# Reading a Charged and Aromatic Site: A Two-Helix Minibinder on a Phosphopantetheinyl Transferase

## The problem the site poses

The target is a 4'-phosphopantetheinyl transferase superfamily protein from Comamonadaceae, possibly one domain of a longer chain. Enzymes of this family attach the phosphopantetheine arm of coenzyme A to carrier proteins.

The site asks for two kinds of chemistry at once. Leu121, Leu124, Phe143, His144, Trp147 and Trp160 offer greasy and aromatic surface. Around them stand acids (Asp107, Glu109, Asp117, Glu151) and bases (Arg31, Arg40, Arg114, Arg116, Lys155). A binder must cover the first group without leaving the charges of the second unpaired.

The binder is a 71-residue minibinder: an acidic leading stretch, then two helices joined by a short loop. Every structure and every ranking described here was computed; they are plausible, but nothing has been measured.

Target sequence: MKIHLACGGVEAVLASAPLAESWLTDSESARLARLVTNKRRSQFLAARWQARWLLAQAFGGLPHDWPLQAPEDAPPCLAGRADLHLSISHSGSFTACAAGAVPMGLDLEAPPDRRRDVAGLIDLCCTPAERLLLVAPQREALFHELWTVKEAWLKRRGEWIAPKRLQELDAKPAEEGDVRTWTGEGWRIALCTQEEATKWHTARPVPVRRWQVADGA

Starting binder sequence: DDRDDRDRDDDDDRDDDGGDDVELRRLRDLYDFLQRRMENSEDDGPNPKGRKEFERLLKKIKRRIDEYRRR

Structure prediction before any mutation:
């Protein structure tokens, strides 16, 4: 079995989607109604259509027939298909998803619209060992990669990121690690899973490295 | 390095204390990053414990930012 992957622009995905009333499930409509800004609503709709498109590409059927749910207290799931797992992430103008028969966590990060000083974030989020990796000139880029690694690792486990939790996790590059990273044009992705086989259904990004995460909690 | 050129006009008032301008920028970057991540993470389901920790931290950062602006 493979982990199937897609990443694309929010606007491009929405341009390809039918009118939302024709494919949203009741739980998704309820979630959409609670989103405050047009930006957040666009991100949500794009993410949910792209996931449907990916499921149809990977497993067949029509995209609008895939029964995605947005439960109030759980990650996205598929009604009647407990055999399939789904992970969704969006950042800025991009959205990504992963689907497959084994658990996974996916995190997408688009670069900020302006440069950030990451010193405070490193102090908050990184272990002493990780700080030794975070050296110029690649410090900012490596911090953002490290963040996506920890996010993806936690998502696979059904956990949410929190400041204290980040300090308990120690990530390092490792050839046999279960987190893989890629870069695309204007974004980066981390995928955490035990399934080695992957297939990208959108333009293939550049592989960067593998990471392992140790939980000292 | 060339990505920094667009933001220099925000920094041209550093004459009174360069250290304060750098720290304020770091606090604003920290606040903005954490807030966006907390908002994006909510679309994957609720995280009430992590949310409380982030909200407490954001309040501390905001208070620190406000102290710099009152100087």
């Amino acid at each position: 079995m493979k982990i199937h992957l897609a990443c694309g622009g929010v606007e491009a995905v929405l341009a390809s989607a039918p009118l939302a009333e024709s494919w949203l499930t009741d739980s998704e409509s309820a979630r959409l109604a609670r989103l405050v800004t047009n930006k957040r609503r666009s991100q949500f709709l794009a993410a949910r259509w792209q996931a449907r498109w990916l499921l149809a590409q990977a497993f067949g059927g029509l995209p609008h027939d895939w029964p995605l749910q947005a439960p109030e207290d759980a990650p996205p799931c598929l009604a009647g298909r407990a055999d399939l797992h789904l992970s969704i992430s969006h950042s800025g103008s991009f959205t990504a998803c992963a689907a497959g028969a084994v658990p996974m966590g996916l995190d997408l990060e688009a670069p900020p619209d302006r440069r950030r000083d990451v010193a405070g974030l490193i102090d908050l989020c990184c272990t002493p060992a990780e700080r030794l990796l975070l050296v110029a000139p690649q410090r900012e880029a490596l911090f953002h990669e490290l963040w996506t690694v920890k996010e993806a690792w936690l998502k696979r486990r059904g956990e949410w990121i929190a400041p204290k939790r980040l300090q308990e996790l120690d990530a390092k590059p490792a050839e046999e690690g279960d987190v893989r990273t890629w870069t695309g044009e204007g974004w980066r992705i981390a995928l955490c899973t035990q399934e080695e086989a992957t297939k990208w259904h959108t333009a293939r990004p550049v592989p960067v490295r593998r990471w392992q995460v140790a939980d000292g909690a | 390095d060339d990505r920094d050129d667009r933001d220099r006009d925000d920094d041209d008032d550093r004459d009174d204390d360069g250290g304060d301008d750098v720290e304020l920028r770091r606090l604003r970057d920290l606040y903005d990053f954490l807030q966006r991540r907390m908002e994006n993470s909510e679309d994957d389901g609720p995280n009430p414990k992590g949310r409380k920790e982030f909200e407490r931290l954001l309040k501390k950062i905001k208070r620190r930012i406000d102290e710099y602006r009152r100087r």

## The first helix: pocket and rim

The first variant carried four changes: arginine 25 to lysine, aspartate 29 to leucine, phenylalanine 33 to tyrosine, and asparagine 47 to phenylalanine. In the starting design, Arg25 had no steady partner. Asp29 lay against the target's Arg116, and its side chain hydrogen-bonded to the backbone of target Asp117. Phe33 sat among the target's Arg116, Leu121, Phe143, His144 and Trp147, while Asn47, in the loop, rested on target Trp160.

This variant ranked worse, and the starting design remained the running best. Phe47 widened its contact to the target's Gly158 and Glu159, but Leu29 only grazed Asp117, and Tyr33 kept just Leu121 and Trp147. Leucine cannot replace an acid beside an arginine, which may be part of the cost, though four simultaneous changes cannot be told apart.

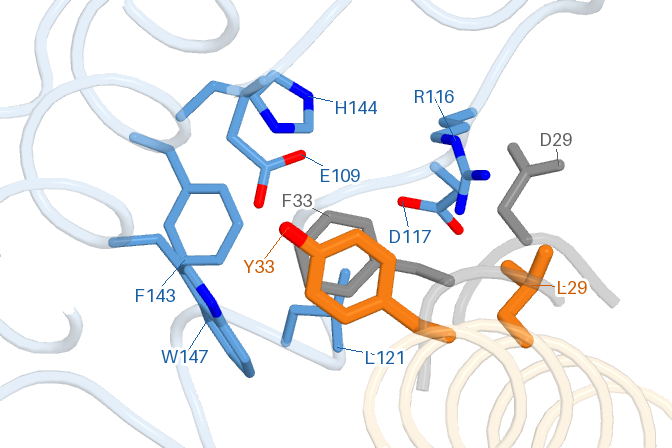
Phenylalanine 33 to tyrosine and aspartate 29 to leucine, with the old side chains gray, the new ones orange, and target residues including Arg116, Asp117, Leu121 and Trp147 blue. In every panel, a dashed line is a polar contact in that particular model; the text counts only contacts that most of the models share.

Next came a single change near the start of the same helix, arginine 26 to leucine. Arg26 had formed a salt bridge with the target's Asp117 and had also touched target Ala119.

The variant ranked worse and was set aside. Leu26 still lay against Asp117, but the salt bridge was gone, as was the contact with Ala119. A likely reason is that leucine has no charge to offer an aspartate.

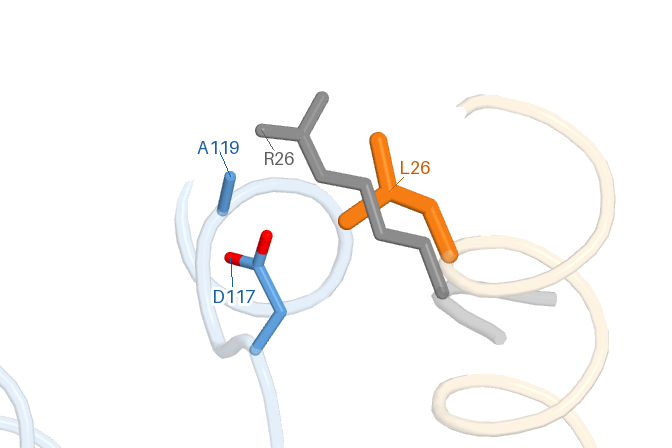
Arginine 26 to leucine, beside the target's Asp117 and Ala119.

Toward the far end of helix 1, glutamate 42 was changed to asparagine. The glutamate had made only marginal contact with the target's Arg31.

The result was level with the running best, which stayed as it was. The backbone of Asn42 now hydrogen-bonded to Arg31, and elsewhere the binder's Arg37 gained salt bridges with the target's Asp107 and Glu151. The old side chain had little contact to lose, which may be why the change mattered so little.

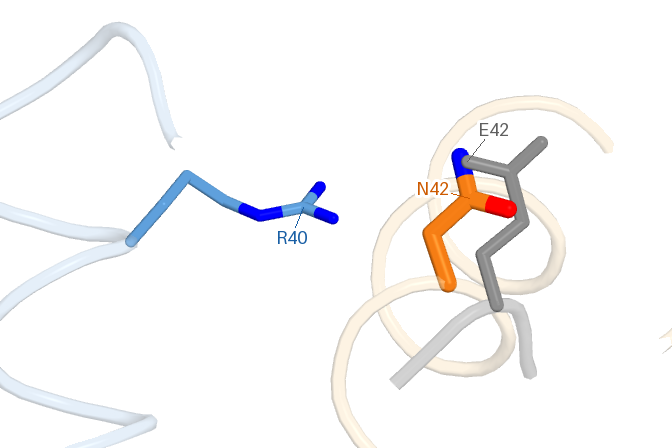
Glutamate 42 to asparagine, with the target's Arg40 nearby.

## The second helix, and the pocket again

On helix 2, glutamate 53 was changed to methionine. The glutamate had rested on the target's Pro163.

The ranking was about the same, so Glu53 was kept. Met53 rested on the same proline, so one modest contact had probably been exchanged for another. Salt bridges also appeared elsewhere, from the binder's Asp32 to target Arg114 and from Arg37 to target Asp107 and Glu151, without any visible gain in rank.

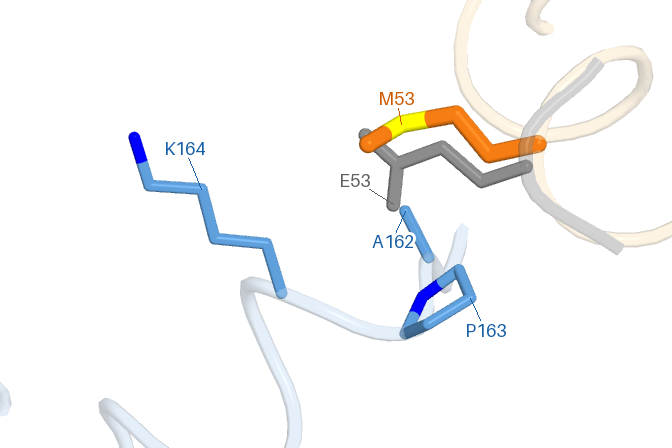
Glutamate 53 to methionine, near the target's Ala162, Pro163 and Lys164.

Phenylalanine 33 to tyrosine was then made alone. The phenylalanine was in the aromatic pocket described above, touching the target's Arg116, Leu121, Phe143, His144 and Trp147.

This variant ranked better and became the running best, with Tyr33 carried forward. The tyrosine kept all five contacts, added one with the target's Glu109, and hydrogen-bonded to both Glu109 and His144. The hydroxyl probably helps because the pocket is polar as well as aromatic. The same change had been part of the poorly ranked first variant, so the loss there more likely came from its companions, singly or together.

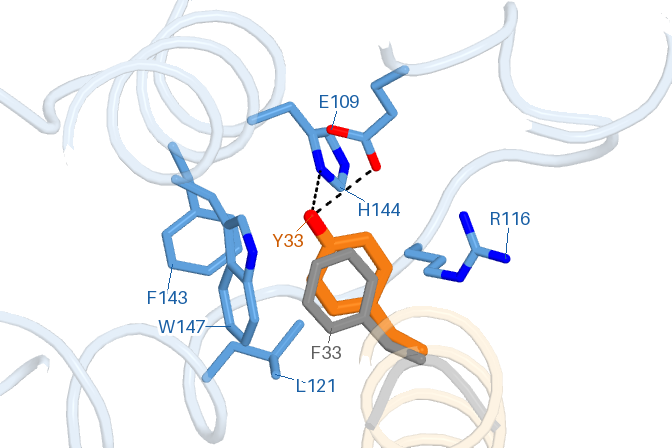
Phenylalanine 33 to tyrosine, among the target's Glu109, Arg116, Leu121, Phe143, His144 and Trp147.

## The loop and the helix flanks

In the loop between the helices, glycine 45 was changed to phenylalanine. With no side chain, Gly45 had only brushed the target's Arg31, Ala74 and Trp160.

The new variant ranked better, and Phe45 joined Tyr33 in the running best. The ring lay against the target's Ala74, Pro75, Gly158, Glu159 and Trp160, and the residue's backbone hydrogen-bonded to Trp160. Some polar contacts disappeared, including a salt bridge from the binder's Asp44 to target Lys155. An aromatic ring covering proline and tryptophan surface plausibly outweighed them.

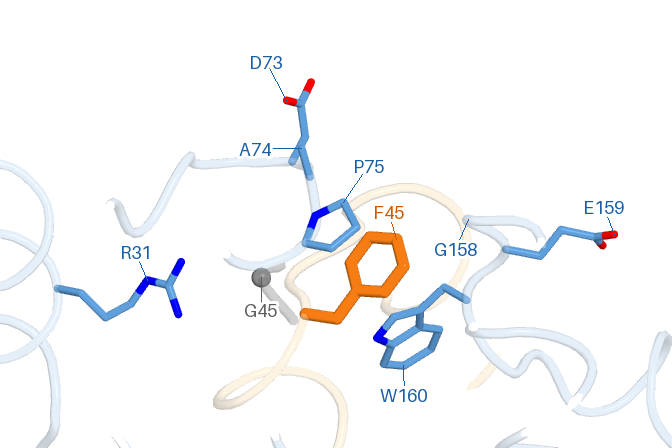
Glycine 45 to phenylalanine, facing the target's Ala74, Pro75, Glu159 and Trp160.

Far from this contact, in the acidic leading stretch, aspartate 9 was changed to glutamate. Aspartate 9 had no steady contact with the target.

Neither did Glu9, and the two designs ranked about the same; Asp9 was retained. Swapping one acid for another away from the interface would be expected to change little.

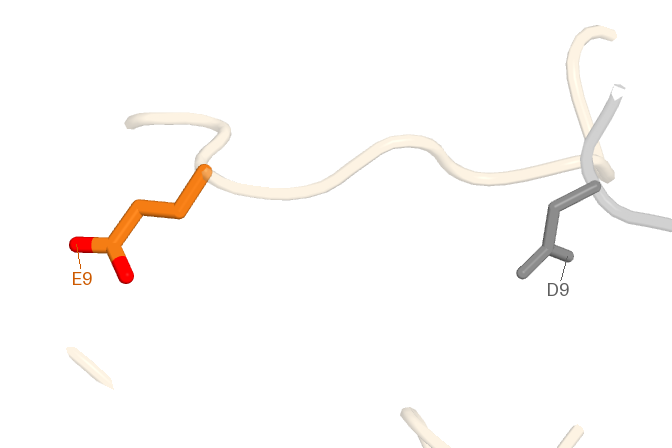
Aspartate 9 to glutamate, with the old binder laid onto the new pose and no target residue close enough to be drawn.

Back on helix 1, leucine 30 was changed to isoleucine. The leucine had rested on the target's Leu121.

There was no clear difference in rank, and Leu30 stayed. Ile30 touched Leu121 and the neighboring Gly120, while a few contacts elsewhere were lost, among them the hydrogen bond from the binder's Asp29 to the backbone of target Asp117. The two side chains are similar in size and greasiness, which fits the even result.

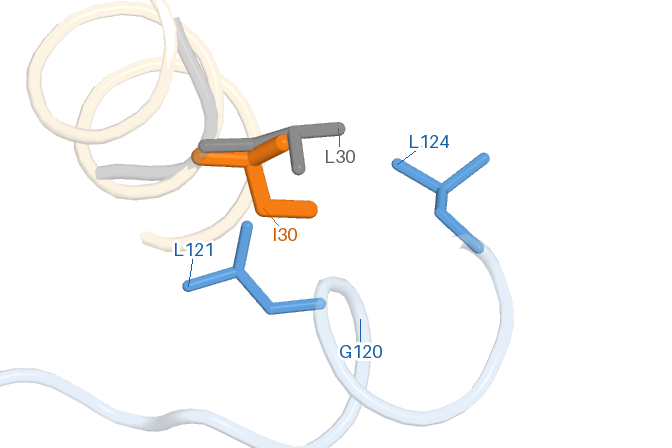
Leucine 30 to isoleucine, beside the target's Gly120, Leu121 and Leu124.

Glutamate 39 to threonine followed, on the same helix. Glu39 had made slight contact with the target's Arg40, without a salt bridge in that pose.

Again the ranking hardly moved, and the glutamate was kept. Thr39 lay somewhat more closely against Arg40. With no ion pair to break, losing the negative charge may have cost little.

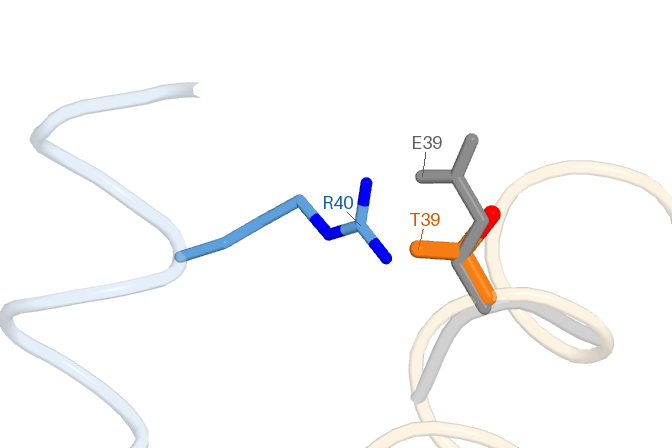
Glutamate 39 to threonine, next to the target's Arg40.

## The pocket and its charged surroundings

Another variant combined tyrosine 33 to methionine, proline 46 to tyrosine, proline 48 to asparagine, and leucine 57 to tryptophan. Tyr33 held its hydrogen bonds to the target's Glu109 and His144 within the aromatic pocket. Pro46 touched target Arg31, Pro48 touched target Asp73, and Leu57 on helix 2 lay against target Leu124 and Pro163.

It ranked far worse, and none of the four was kept. Met33 lost both hydrogen bonds and met Arg116, Val118 and Leu121 of the target instead. Tyr46 and Asn48 gained backbone hydrogen bonds with Asp73, and Trp57 kept the contacts of the old leucine. Methionine's inability to replace the tyrosine's polar contacts may have contributed, but the variant does not isolate it.

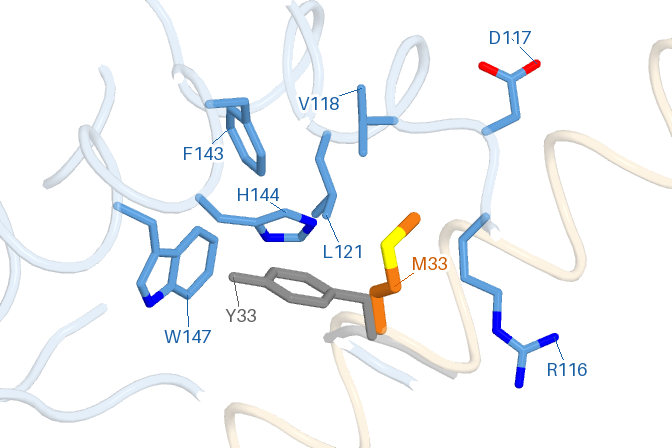
Tyrosine 33 to methionine, near the target's Arg116, Val118, Leu121, Phe143, His144 and Trp147.

One change, arginine 37 to isoleucine, was made next to this pocket. Arg37 had formed salt bridges with three target acids, Asp107, Glu109 and Glu151, while lying against target Trp147.

The variant ranked worse, leaving Arg37 in place. Ile37 retained only the tryptophan contact, and the binder's Tyr33 lost its contacts with Glu109, Phe143 and Trp147. Leaving three acids without their positive partner is the likeliest cost.

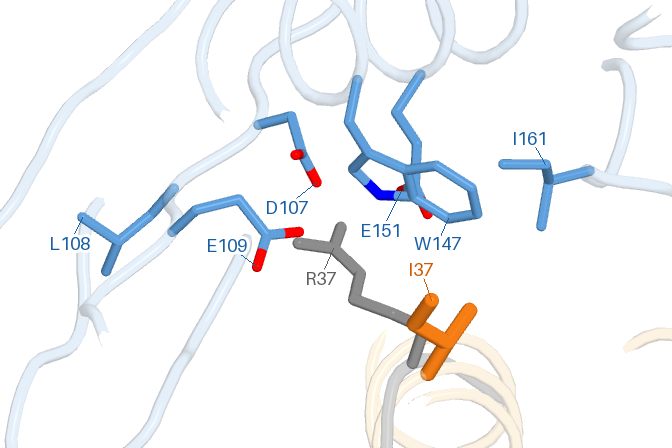
Arginine 37 to isoleucine, facing the target's Asp107, Glu109, Trp147 and Glu151.

Four changes along helix 1 were then combined: aspartate 29 to histidine, tyrosine 33 to phenylalanine, methionine 38 to isoleucine, and asparagine 40 to histidine. Asp29 had salt bridges with the target's Arg114 and Arg116 and a hydrogen bond to the backbone of Asp117. Tyr33 was bonded to Glu109 and His144 as before, Met38 just reached target Trp160, and Asn40 hydrogen-bonded to both the side chain and the backbone of target His90.

This combination ranked far worse and was dropped. His29 only skimmed Asp117. Phe33 kept much of the pocket but neither hydrogen bond, and His40 touched His90 and Ser91 without bonding to them. Ile38 did gain contact with Trp160. The shared loss of polar partners is a plausible cause, though its parts cannot be weighed separately.

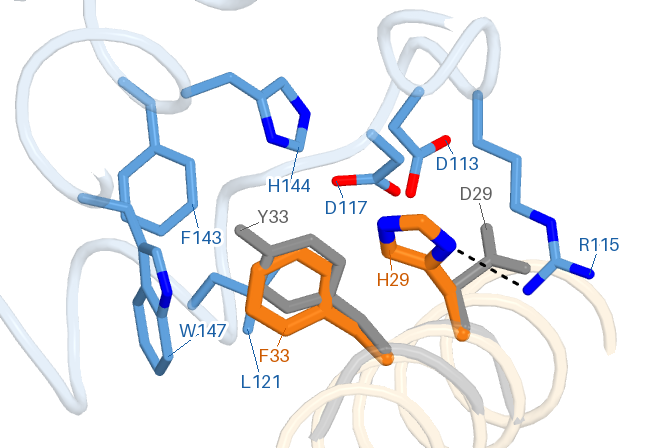
Tyrosine 33 to phenylalanine and aspartate 29 to histidine, near the target's Asp117, Leu121, Phe143, His144 and Trp147.

A further variant changed leucine 30 to methionine, tyrosine 33 to leucine, arginine 36 to tyrosine, and aspartate 43 to tyrosine. Leu30 rested on the target's Leu121, and Tyr33 held its usual pocket contacts. Arg36 stood near the like-charged Arg116 of the target. Asp43 formed a salt bridge with target Arg40, lay against target His90, and hydrogen-bonded through its backbone to target Arg31.

The set ranked worse, and the running best was unchanged. Tyr36 hydrogen-bonded to the target's Ser91 and to the backbone of Ala110, Tyr43 hydrogen-bonded to Arg40, and Met30 touched Gly120 and Leu121. Leu33, however, lost the bonds to Glu109 and His144. That loss may have outweighed the new contacts, but the changes were not tested apart.

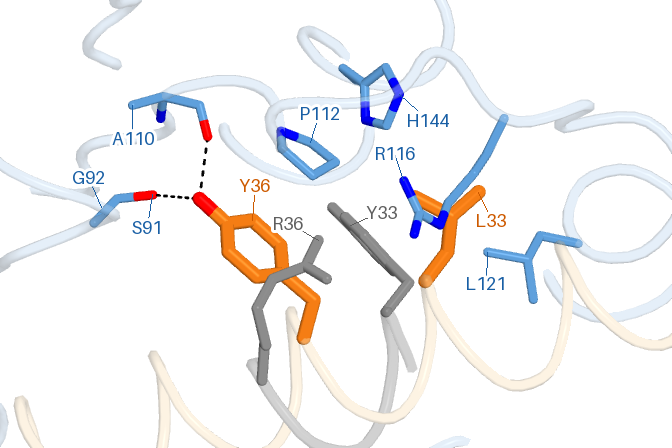
Tyrosine 33 to leucine and arginine 36 to tyrosine, near the target's Ser91, Ala110, Pro112, Arg116, Leu121 and His144.

The following variant altered charge at four places: arginine 26 to glutamate, glutamate 42 to arginine, aspartate 43 to alanine, and glutamate 53 to arginine. Arg26 lay against the target's Asp117 and Ala119. Glu42 lightly touched target Arg31 and Trp160, Asp43 paired with target Arg40, and Glu53 was at the margin near target Pro163.

It ranked far worse, and all four original residues were kept. Glu26 now stood close to an acid, Asp117, and Ala43 kept its backbone bond to Arg31 but lost the salt bridge to Arg40. Arg42 and Arg53 made only marginal contacts. Placing like charges together and removing an ion pair probably hurt, in proportions that remain unknown.

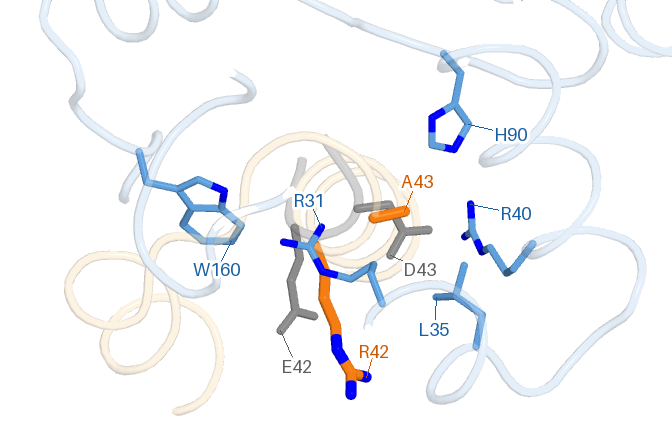
Aspartate 43 to alanine and glutamate 42 to arginine, near the target's Arg31, Arg40, His90 and Trp160.

## Around tryptophan 160 and the helix start

Where both helices approach the target's Trp160, one variant changed serine 41 to alanine, glutamate 42 to asparagine, arginine 51 to methionine, and phenylalanine 54 to valine. Ser41 hydrogen-bonded to target Glu151 and, through its backbone, to Trp160. Glu42 and Arg51 were marginal, and Phe54 lay against target Trp147, Trp160 and Pro163.

The variant ranked better, and all four changes entered the running best. Ala41 kept only faint contacts, and Val54 held Trp160 and Pro163 but not Trp147. Asn42 and Met51 both gained contact with Trp160, and Asn42 bonded through its backbone to Arg31. Greasy methionine may suit the tryptophan better than charged arginine did, but the gain belongs to the group.

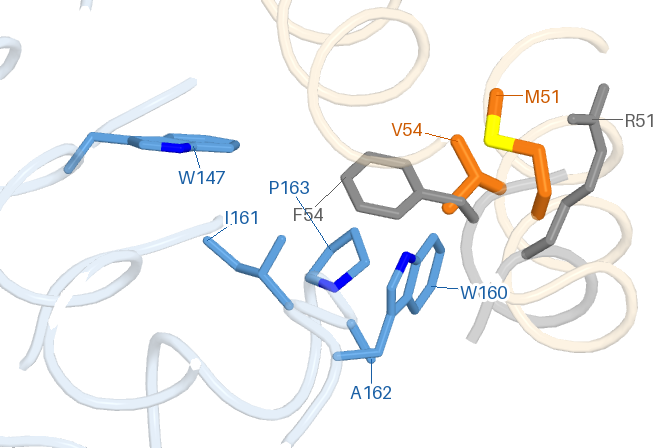
Phenylalanine 54 to valine and arginine 51 to methionine, around the target's Trp147, Trp160, Ile161 and Pro163.

In the loop, phenylalanine 45 was changed to tyrosine. The phenylalanine rested on the target's Ala74, Pro75, Gly158, Glu159 and Trp160, with a backbone hydrogen bond to Trp160.

The two ranked about the same, and Phe45 was kept. Tyr45 preserved the backbone bond and the contacts with Pro75 and Trp160, and added a hydrogen bond to the target's Glu151. It also gave up Ala74, Gly158 and Glu159, so gains and losses may have roughly balanced.

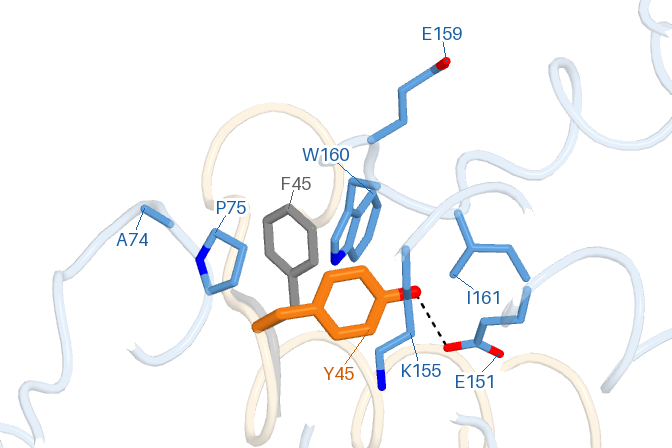
Phenylalanine 45 to tyrosine, near the target's Ala74, Pro75, Glu151, Lys155 and Trp160.

At the start of helix 1, arginine 25 was changed to lysine, this time alone. Arg25 had only slight contact with the target's Asp117.

The ranking was again about level, and the arginine stayed. Lys25 sat near the like-charged Arg114 of the target. Exchanging one positive residue for another at the edge would be expected to matter little.

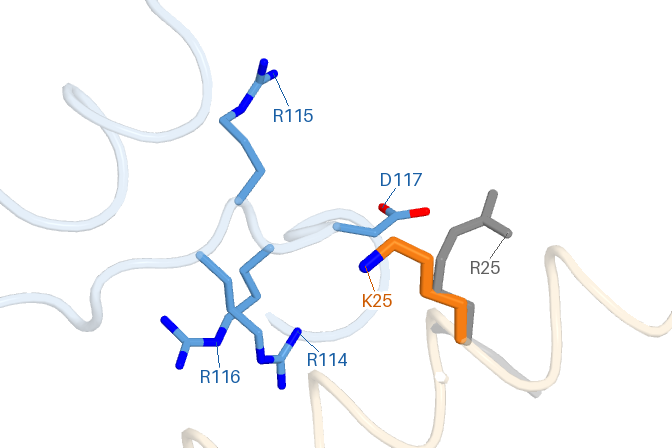
Arginine 25 to lysine, near the target's Arg114, Arg115, Arg116 and Asp117.

## What this target wants from a binder

The overall best design is the running best at this point. It differs from the start by Tyr33, Ala41, Asn42, Phe45, Met51 and Val54, and it ranked far better than the start, with a confidently modelled interface.

Final binder sequence: DDRDDRDRDDDDDRDDDGGDDVELRRLRDLYDYLQRRMENANDDFPNPKGMKEVERLLKKIKRRIDEYRRR

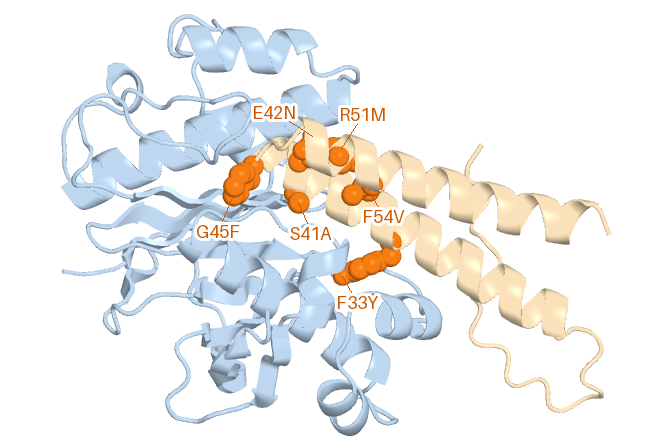
The whole final complex, with the target pale blue, the binder pale orange, and the side chains that differ from the start shown as orange spheres.

The predictions favor an aromatic side chain with a hydroxyl at position 33. Tyrosine beat phenylalanine in a direct comparison, and phenylalanine, methionine and leucine each appeared there only in combinations that ranked lower.

They also favor positive charge at 26 and 37, facing the target's acids. Leucine at 26 and isoleucine at 37 each ranked worse alone, and glutamate at 26 belonged to a variant that fared far worse. Acids at 29 and 43, facing target arginines, look valuable too, but their replacements were only ever tested in company.

In the loop, position 45 calls for a broad aromatic ring against Pro75 and Trp160: phenylalanine improved on glycine, and tyrosine did about as well. Near Trp160, the combination of Ala41, Asn42, Met51 and Val54 is favored as a set; asparagine 42 had made no clear difference alone.

Other positions look tolerant of mild changes: isoleucine at 30, threonine at 39, methionine at 53 and lysine at 25 all ranked about level when tested singly. What to avoid, on these predictions, is stripping or reversing the charges that face the target's acids, and filling the pocket at 33 with a side chain that cannot hydrogen-bond.